The target is a translation elongation factor EFG/EF2 domain-containing protein from Actinomadura.

Target sequence, possibly a single domain: MADLFPDAVRDVRIRYIKNIGSCGPFAIITVDFEPLPDGVTEFDFVNLIDETDLPPEFATAVAEGIRRELLGELDYEWEVPLPQAGPDALAVRVILTEARWHEVDSSEYGFRKAGGLAVRRALEQGAAGRREG

Starting nanobody (VHH), numbered sequentially along the chain: QVQLQESGGGLVQAGGSLRVSCAASGRTSSISVMAWFRQAPGKEREFLAAMVGRSYPVYGDSVRGRFTISRDYAKNSVDLQLDGLRPEDTAVYYCAAGGNLNSIRRPENYKYWGQGTQVTVSS

This is the structural model for those sequences.
Amino acid sequence: MADLFPDAVRDVRIRYIKNIGSCGPFAIITVDFEPLPDGVTEFDFVNLIDETDLPPEFATAVAEGIRRELLGELDYEWEVPLPQAGPDALAVRVILTEARWHEVDSSEYGFRKAGGLAVRRALEQGAAGRREG
Amino acid sequence: QVQLQESGGGLVQAGGSLRVSCAASGRTSSISVMAWFRQAPGKEREFLAAMVGRSYPVYGDSVRGRFTISRDYAKNSVDLQLDGLRPEDTAVYYCAAGGNLNSIRRPENYKYWGQGTQVTVSS
């Protein structure tokens, strides 16, 4: 079996802020990725952030963005999914540890995009860690 | 599918300490969060602490610095060390477990619950 996350990848930080137009997207997240126990194949998302600090719909959007990236269910036909995308890639635990949002500029769309970017950065960080070890 | 059993409650004098334990059995491999709540008579269940994933402790504001959550992997249990106990800590202490939690602090998000263990702190 090919594990995308054979070891935990921690402190994956995404700053999805676009300076286009008057109200660009604003989503800042920090996420950990952990391997699941053997035999567990279901996607597991846990949000640590209190709802007074992050609207729950934005945490849900992060989870959906991560799920869609792992499945290769991208928004646009010109986007290229991860080579490993598919149902088997969902076997991961994701922990949302920190986030920042803006009352005007934040949206579910922005947090969903940040989630997808977090998957890609986590894979880069994991690969870099293995080369050094 | 998952059973939770609390133990370690009892009567203790103010300023004392107590350790409560929650043992999980059944199909526990998909449980990513084990948490402690308490409920005093006439009050809502209050979040105390959670162990998230492999080693991520989170604490409620009212108990930070006094209570310590830990995981015993050999026993598949999560313990809560209660230090500096006060009479207002008197409550039934409940263990809860779940996964895919959009909030770890909300009792309604947890699928599995223990029966509770009484902690009574005398003056």

All structures and binding changes described here are computational predictions, not experimental observations.

Step 1 applies I31->V + L101->D + S103->Y to the nanobody, and predicted affinity decreases sharply. Beforehand, L101 in CDR3 forms backbone-to-backbone hydrogen bonds with target F45 and N47, while I31 and S103 only graze the surface. The variant cannot be placed reliably on the target. A charge at 101 or a bulky ring at 103 may disturb the pairing, but neither is tested alone. The starting sequence remains the working design.

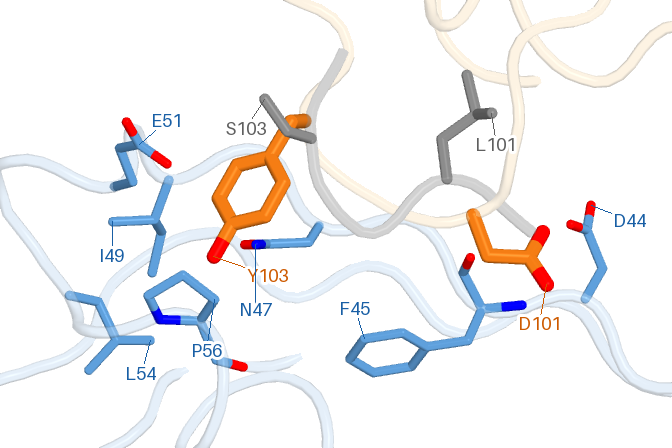
S103->Y and L101->D near target F45, N47 and E51, with old side chains in gray, new ones in orange and target residues in blue. Dashes in these pictures mark polar contacts in a single prediction; the text goes by what most predictions agree on, which may be fewer bonds.

Step 2, R54->E + S55->D + Y56->R in CDR2, gives a better predicted binder. Y56 lies against target L48 and T97, whereas R56 forms a salt bridge with D32 on a target strand, despite the nearby positive charge of target R10. Position 54 loses its contact with target P35, and neither acidic residue finds a steady partner. The new charge pair plausibly drives the gain, though its share is not isolated. All three edits enter the working design.

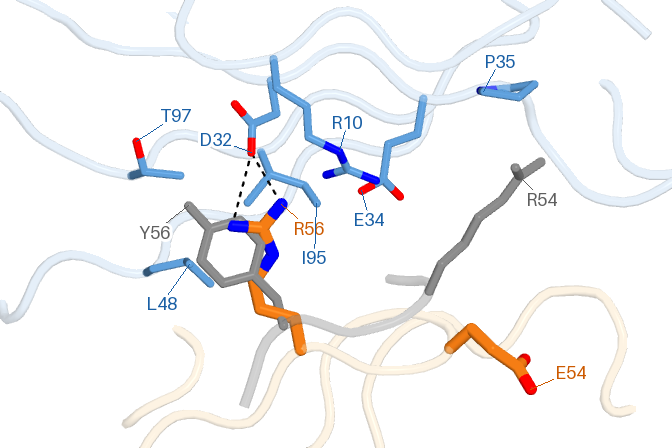
Y56->R and R54->E with target R10, D32, P35, L48 and T97.

Step 3 is P107->A in CDR3. Predicted affinity is essentially unchanged. Neither residue holds a contact with the target, and the loop seems able to do without proline's rigidity here. P107 stays.

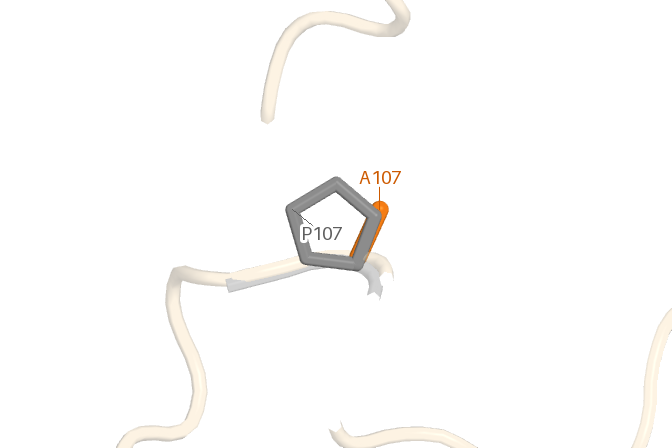
P107->A, with no target residue close enough to draw.

With E108->S in step 4, predicted affinity holds about level. This CDR3 position has no lasting target partner as glutamate or serine, so removing the charge breaks no interface contact. The edit is not kept.

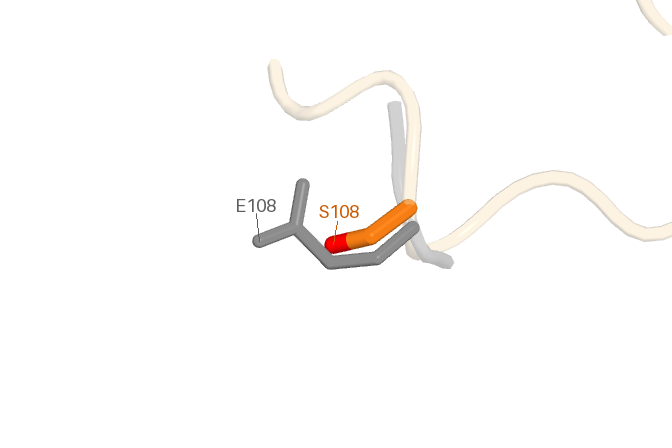
E108->S, with no target residue in drawing range.

Step 5 makes N102->P in CDR3 and yields a comparable predicted binder. Proline preserves the backbone hydrogen bond to target N47 but gives up asparagine's bonds to the target's helical P56 and T60. Binder R105 also loses its bond to the backbone of target L48. A stiffer loop might offset these losses, but the contacts alone do not explain the tolerance. The working design retains N102.

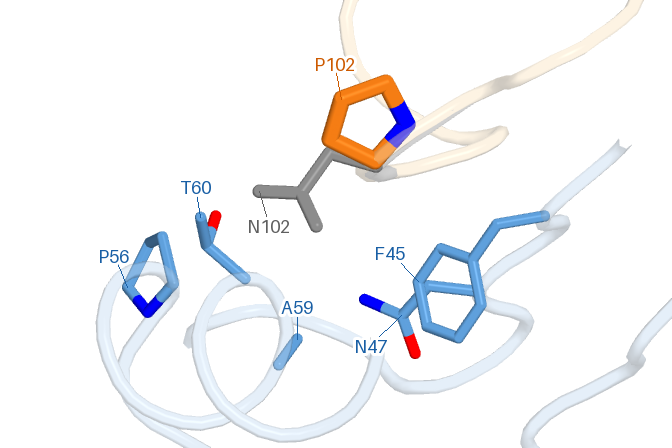
N102->P beside target N47, P56 and T60.

Step 6, I104->P in CDR3, makes little difference to predicted affinity. Both nonpolar side chains rest against target L48. Binder N102 and R105 lose hydrogen bonds, while V52 gains contact with target V46 and the E54 backbone bonds to target E34, bringing two acids close together. These shifts may roughly cancel. I104 is retained.

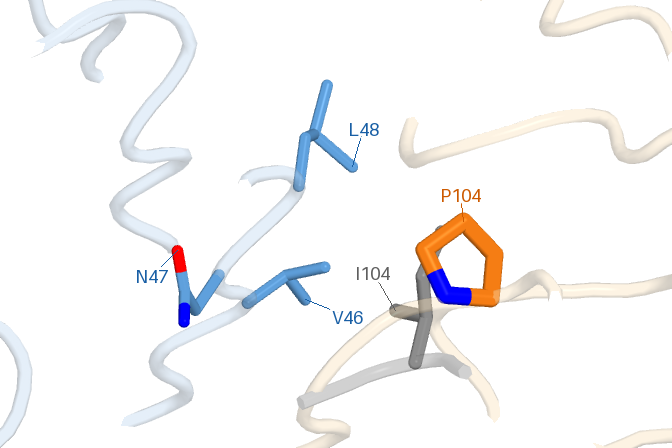
I104->P next to target V46, N47 and L48.

Step 7 combines N100->M + N102->V + I104->V in CDR3, and the result is a poorer predicted binder. M100 lies along target F43, D44 and F45 but lacks asparagine's hydrogen bond to the F45 backbone. V102 touches target P56 in place of bonding to P56 and T60. V104 still meets target L48 and adds a backbone bond with N47. Nonpolar contact seems a poor substitute for bonds to the target's exposed backbone, although no single edit can be blamed. The set is dropped.

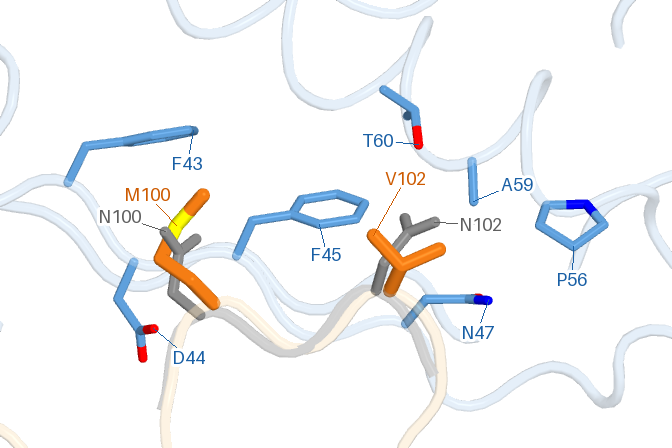
N102->V and N100->M with target F43, D44, F45, P56 and T60.

In step 8, S103->N in CDR3, predicted affinity increases greatly. Serine only brushes target N47, while the longer asparagine hydrogen-bonds to D50 in a target loop, its amide being a natural donor to a carboxylate. Elsewhere, binder S32 gains a hydrogen bond to target R93, V52 meets target V46, and E54 forms a salt bridge with target R10. This single edit may therefore help seat all three CDRs. N103 joins the working design.

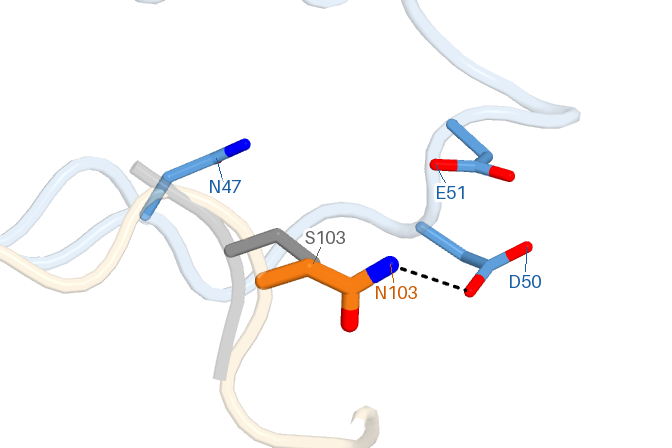
S103->N with target N47, D50 and E51.

Step 9 tries E54->S in CDR2, with no appreciable change in predicted affinity. Glutamate pairs with target R10 but also sits against the like-charged target E34. Serine hydrogen-bonds to both and keeps the backbone bond to E34. Giving up an attraction and a repulsion together probably evens out. E54 stays.

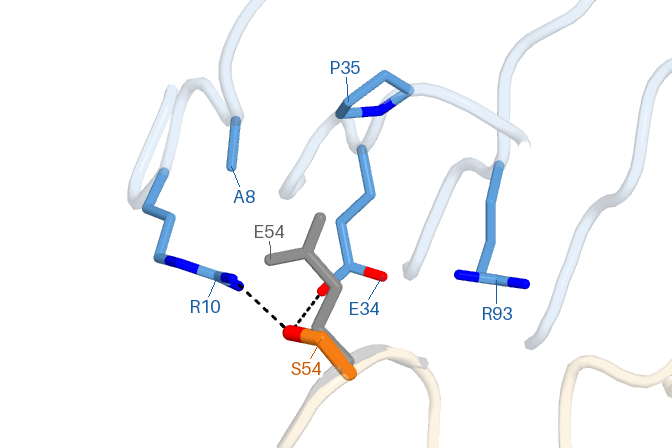
E54->S near target R10 and E34.

Step 10 introduces V52->I + G99->L + R106->K. The variant is a much poorer predicted binder. Local contacts offer little explanation: I52 covers the same target V46, L48 and I95, K106 keeps the salt bridge to target E51, and L99 presses on target D44, which glycine scarcely reaches. However, binder E54 loses its bonds to target R10 and E34, and S32 no longer rests against target R93. Added bulk at 52 or 99 may shift the fit. None of these edits is carried forward.

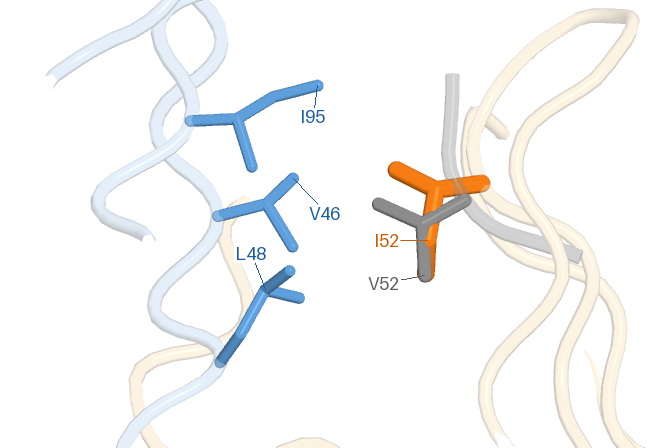
V52->I against target V46, L48 and I95.

For step 11, I31->D + G53->V + N102->Q, one edit in each CDR, predicted affinity decreases steeply. D31 loses a faint contact with target R93, and V53 remains at the fringe of target E34 and I95. Q102 leans on target F45 and keeps its backbone bond, but the side-chain bonds to target N47, P56 and T60 disappear. Binder S32 and E54 also lose their bonds to target R93 and R10. Glutamine may be too long for its site, or CDR2 may need glycine's flexibility. The working design is unchanged.

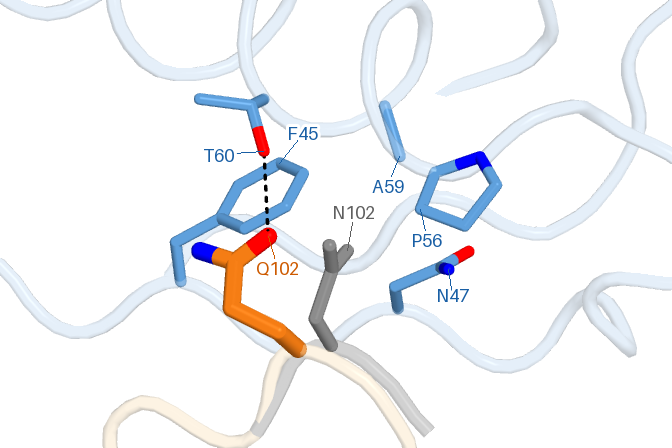
N102->Q among target F45, N47, P56 and T60.

Step 12, N103->S + P107->A + E108->S, produces a poorer predicted binder. Returning to serine removes the hydrogen bond to target D50, and binder V52 slips away from target V46 and I95. Positions 107 and 108 still have no steady partners, and their edits are individually neutral in steps 3 and 4, so the reversal at 103 is the likeliest cause. The edits are discarded.

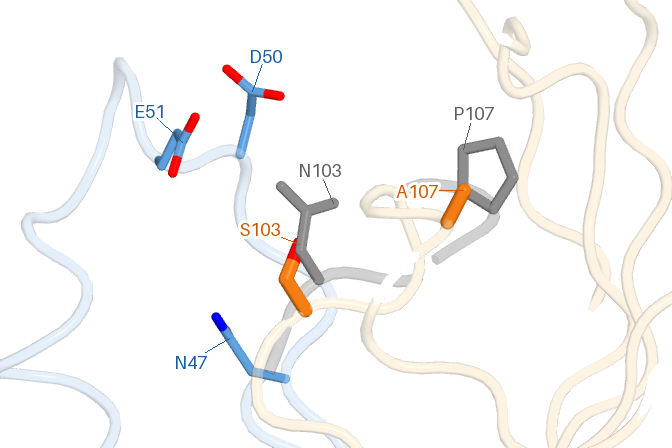
N103->S and P107->A, shown with target N47, D50 and E51.

Step 13 brings together N102->P + E108->S + K111->D, and predicted affinity decreases. P102 holds only the backbone bond to target N47, while binder S32 loses its bond to target R93 and V52 its contact with target V46. Positions 108 and 111 make no stable contact before or after. Since the first two edits are tolerated singly in an earlier working design, the cost may come from the charge reversal at 111, from proline beside N103, or from the combination. The set is not adopted.

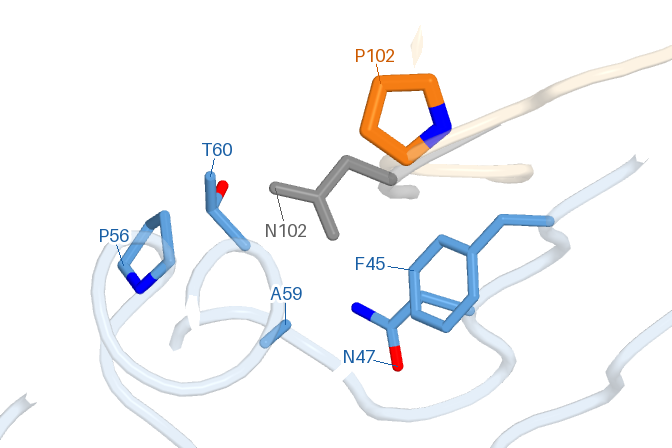
N102->P facing target F45, N47, P56 and T60.

Step 14 is N100->G + N102->S + N103->S, a far poorer predicted binder. The backbones at 100 and 102 still bond to target D44 and N47, but the side-chain hydrogen bonds to target F43, F45, N47, D50, P56 and T60 all vanish. Glycine has no side chain to offer and serine is probably too short, which suggests that the asparagines matter as a group. All three stay in the working design.

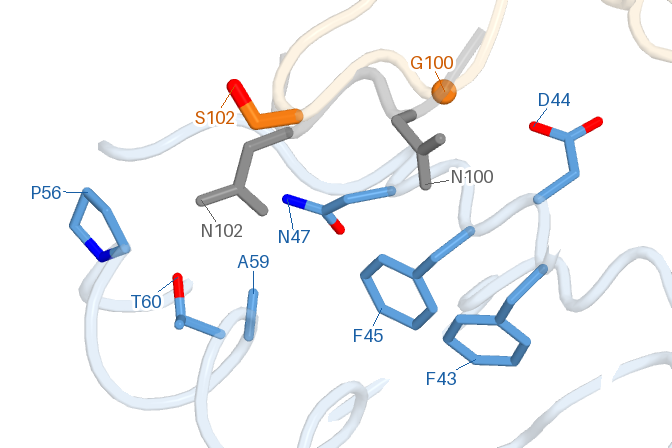
N102->S and N100->G with target F43, D44, F45, N47 and T60.

Step 15 applies G53->P + R56->Y + L101->F, and predicted affinity decreases by a wide margin. In the working design, G53 skims target E34, R93 and I95, R56 pairs with target D32, and the L101 backbone bonds to target F45 and N47. No dependable arrangement of the new complex emerges. Tyrosine cannot supply the salt bridge, proline may distort CDR2, and phenylalanine may crowd the backbone pairing, but these effects cannot be separated. The edits are rejected.

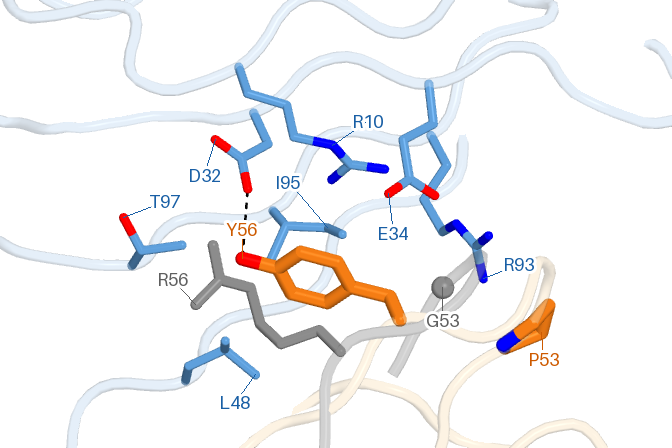
R56->Y and G53->P near target D32, E34, R93, I95 and T97.

The best design overall comes from step 8. It carries R54->E + S55->D + Y56->R + S103->N and is a far better predicted binder than the starting nanobody, with a confidently modelled interface.

Final sequence: QVQLQESGGGLVQAGGSLRVSCAASGRTSSISVMAWFRQAPGKEREFLAAMVGEDRPVYGDSVRGRFTISRDYAKNSVDLQLDGLRPEDTAVYYCAAGGNLNNIRRPENYKYWGQGTQVTVSS

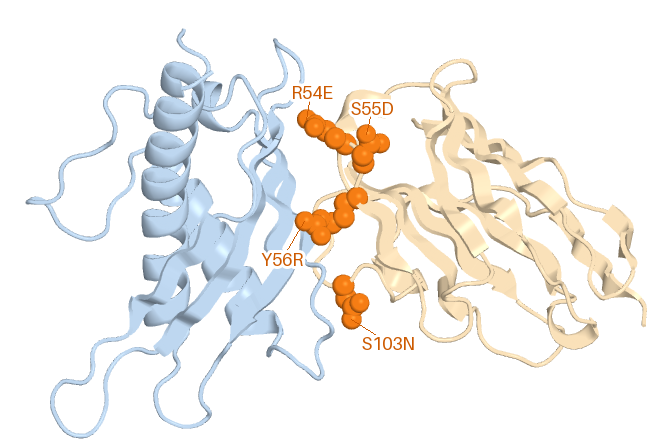
The whole final complex, with the target in pale blue, the binder in pale orange and the side chains that differ from the start as orange spheres.

For this target, the predictions favor a CDR3 that pairs its backbone with target F45 and N47 through L101 and surrounds that pairing with hydrogen-bonding side chains. The clearest preference is for asparagine at 103, reaching target D50. N100 and N102 extend the network, although proline alone at 102 is tolerated alongside S103. Binder V33, V52, V58 and I104 cover the nonpolar patch of target V46, L48 and I95 with modest aliphatic side chains. Around it, binder R56 and R106 supply positive charges for target D32 and E51, and S32 bonds to target D44 and R93.

Binder positions 54, 104, 107 and 108 each accept the single replacement tried, with no predicted gain. The predictions disfavor combinations that shorten the CDR3 asparagines or make them nonpolar, add bulk at 52, 53 or 99, or put a charged or aromatic residue at 101. Those cautions come from grouped edits, so they are less certain for any one position.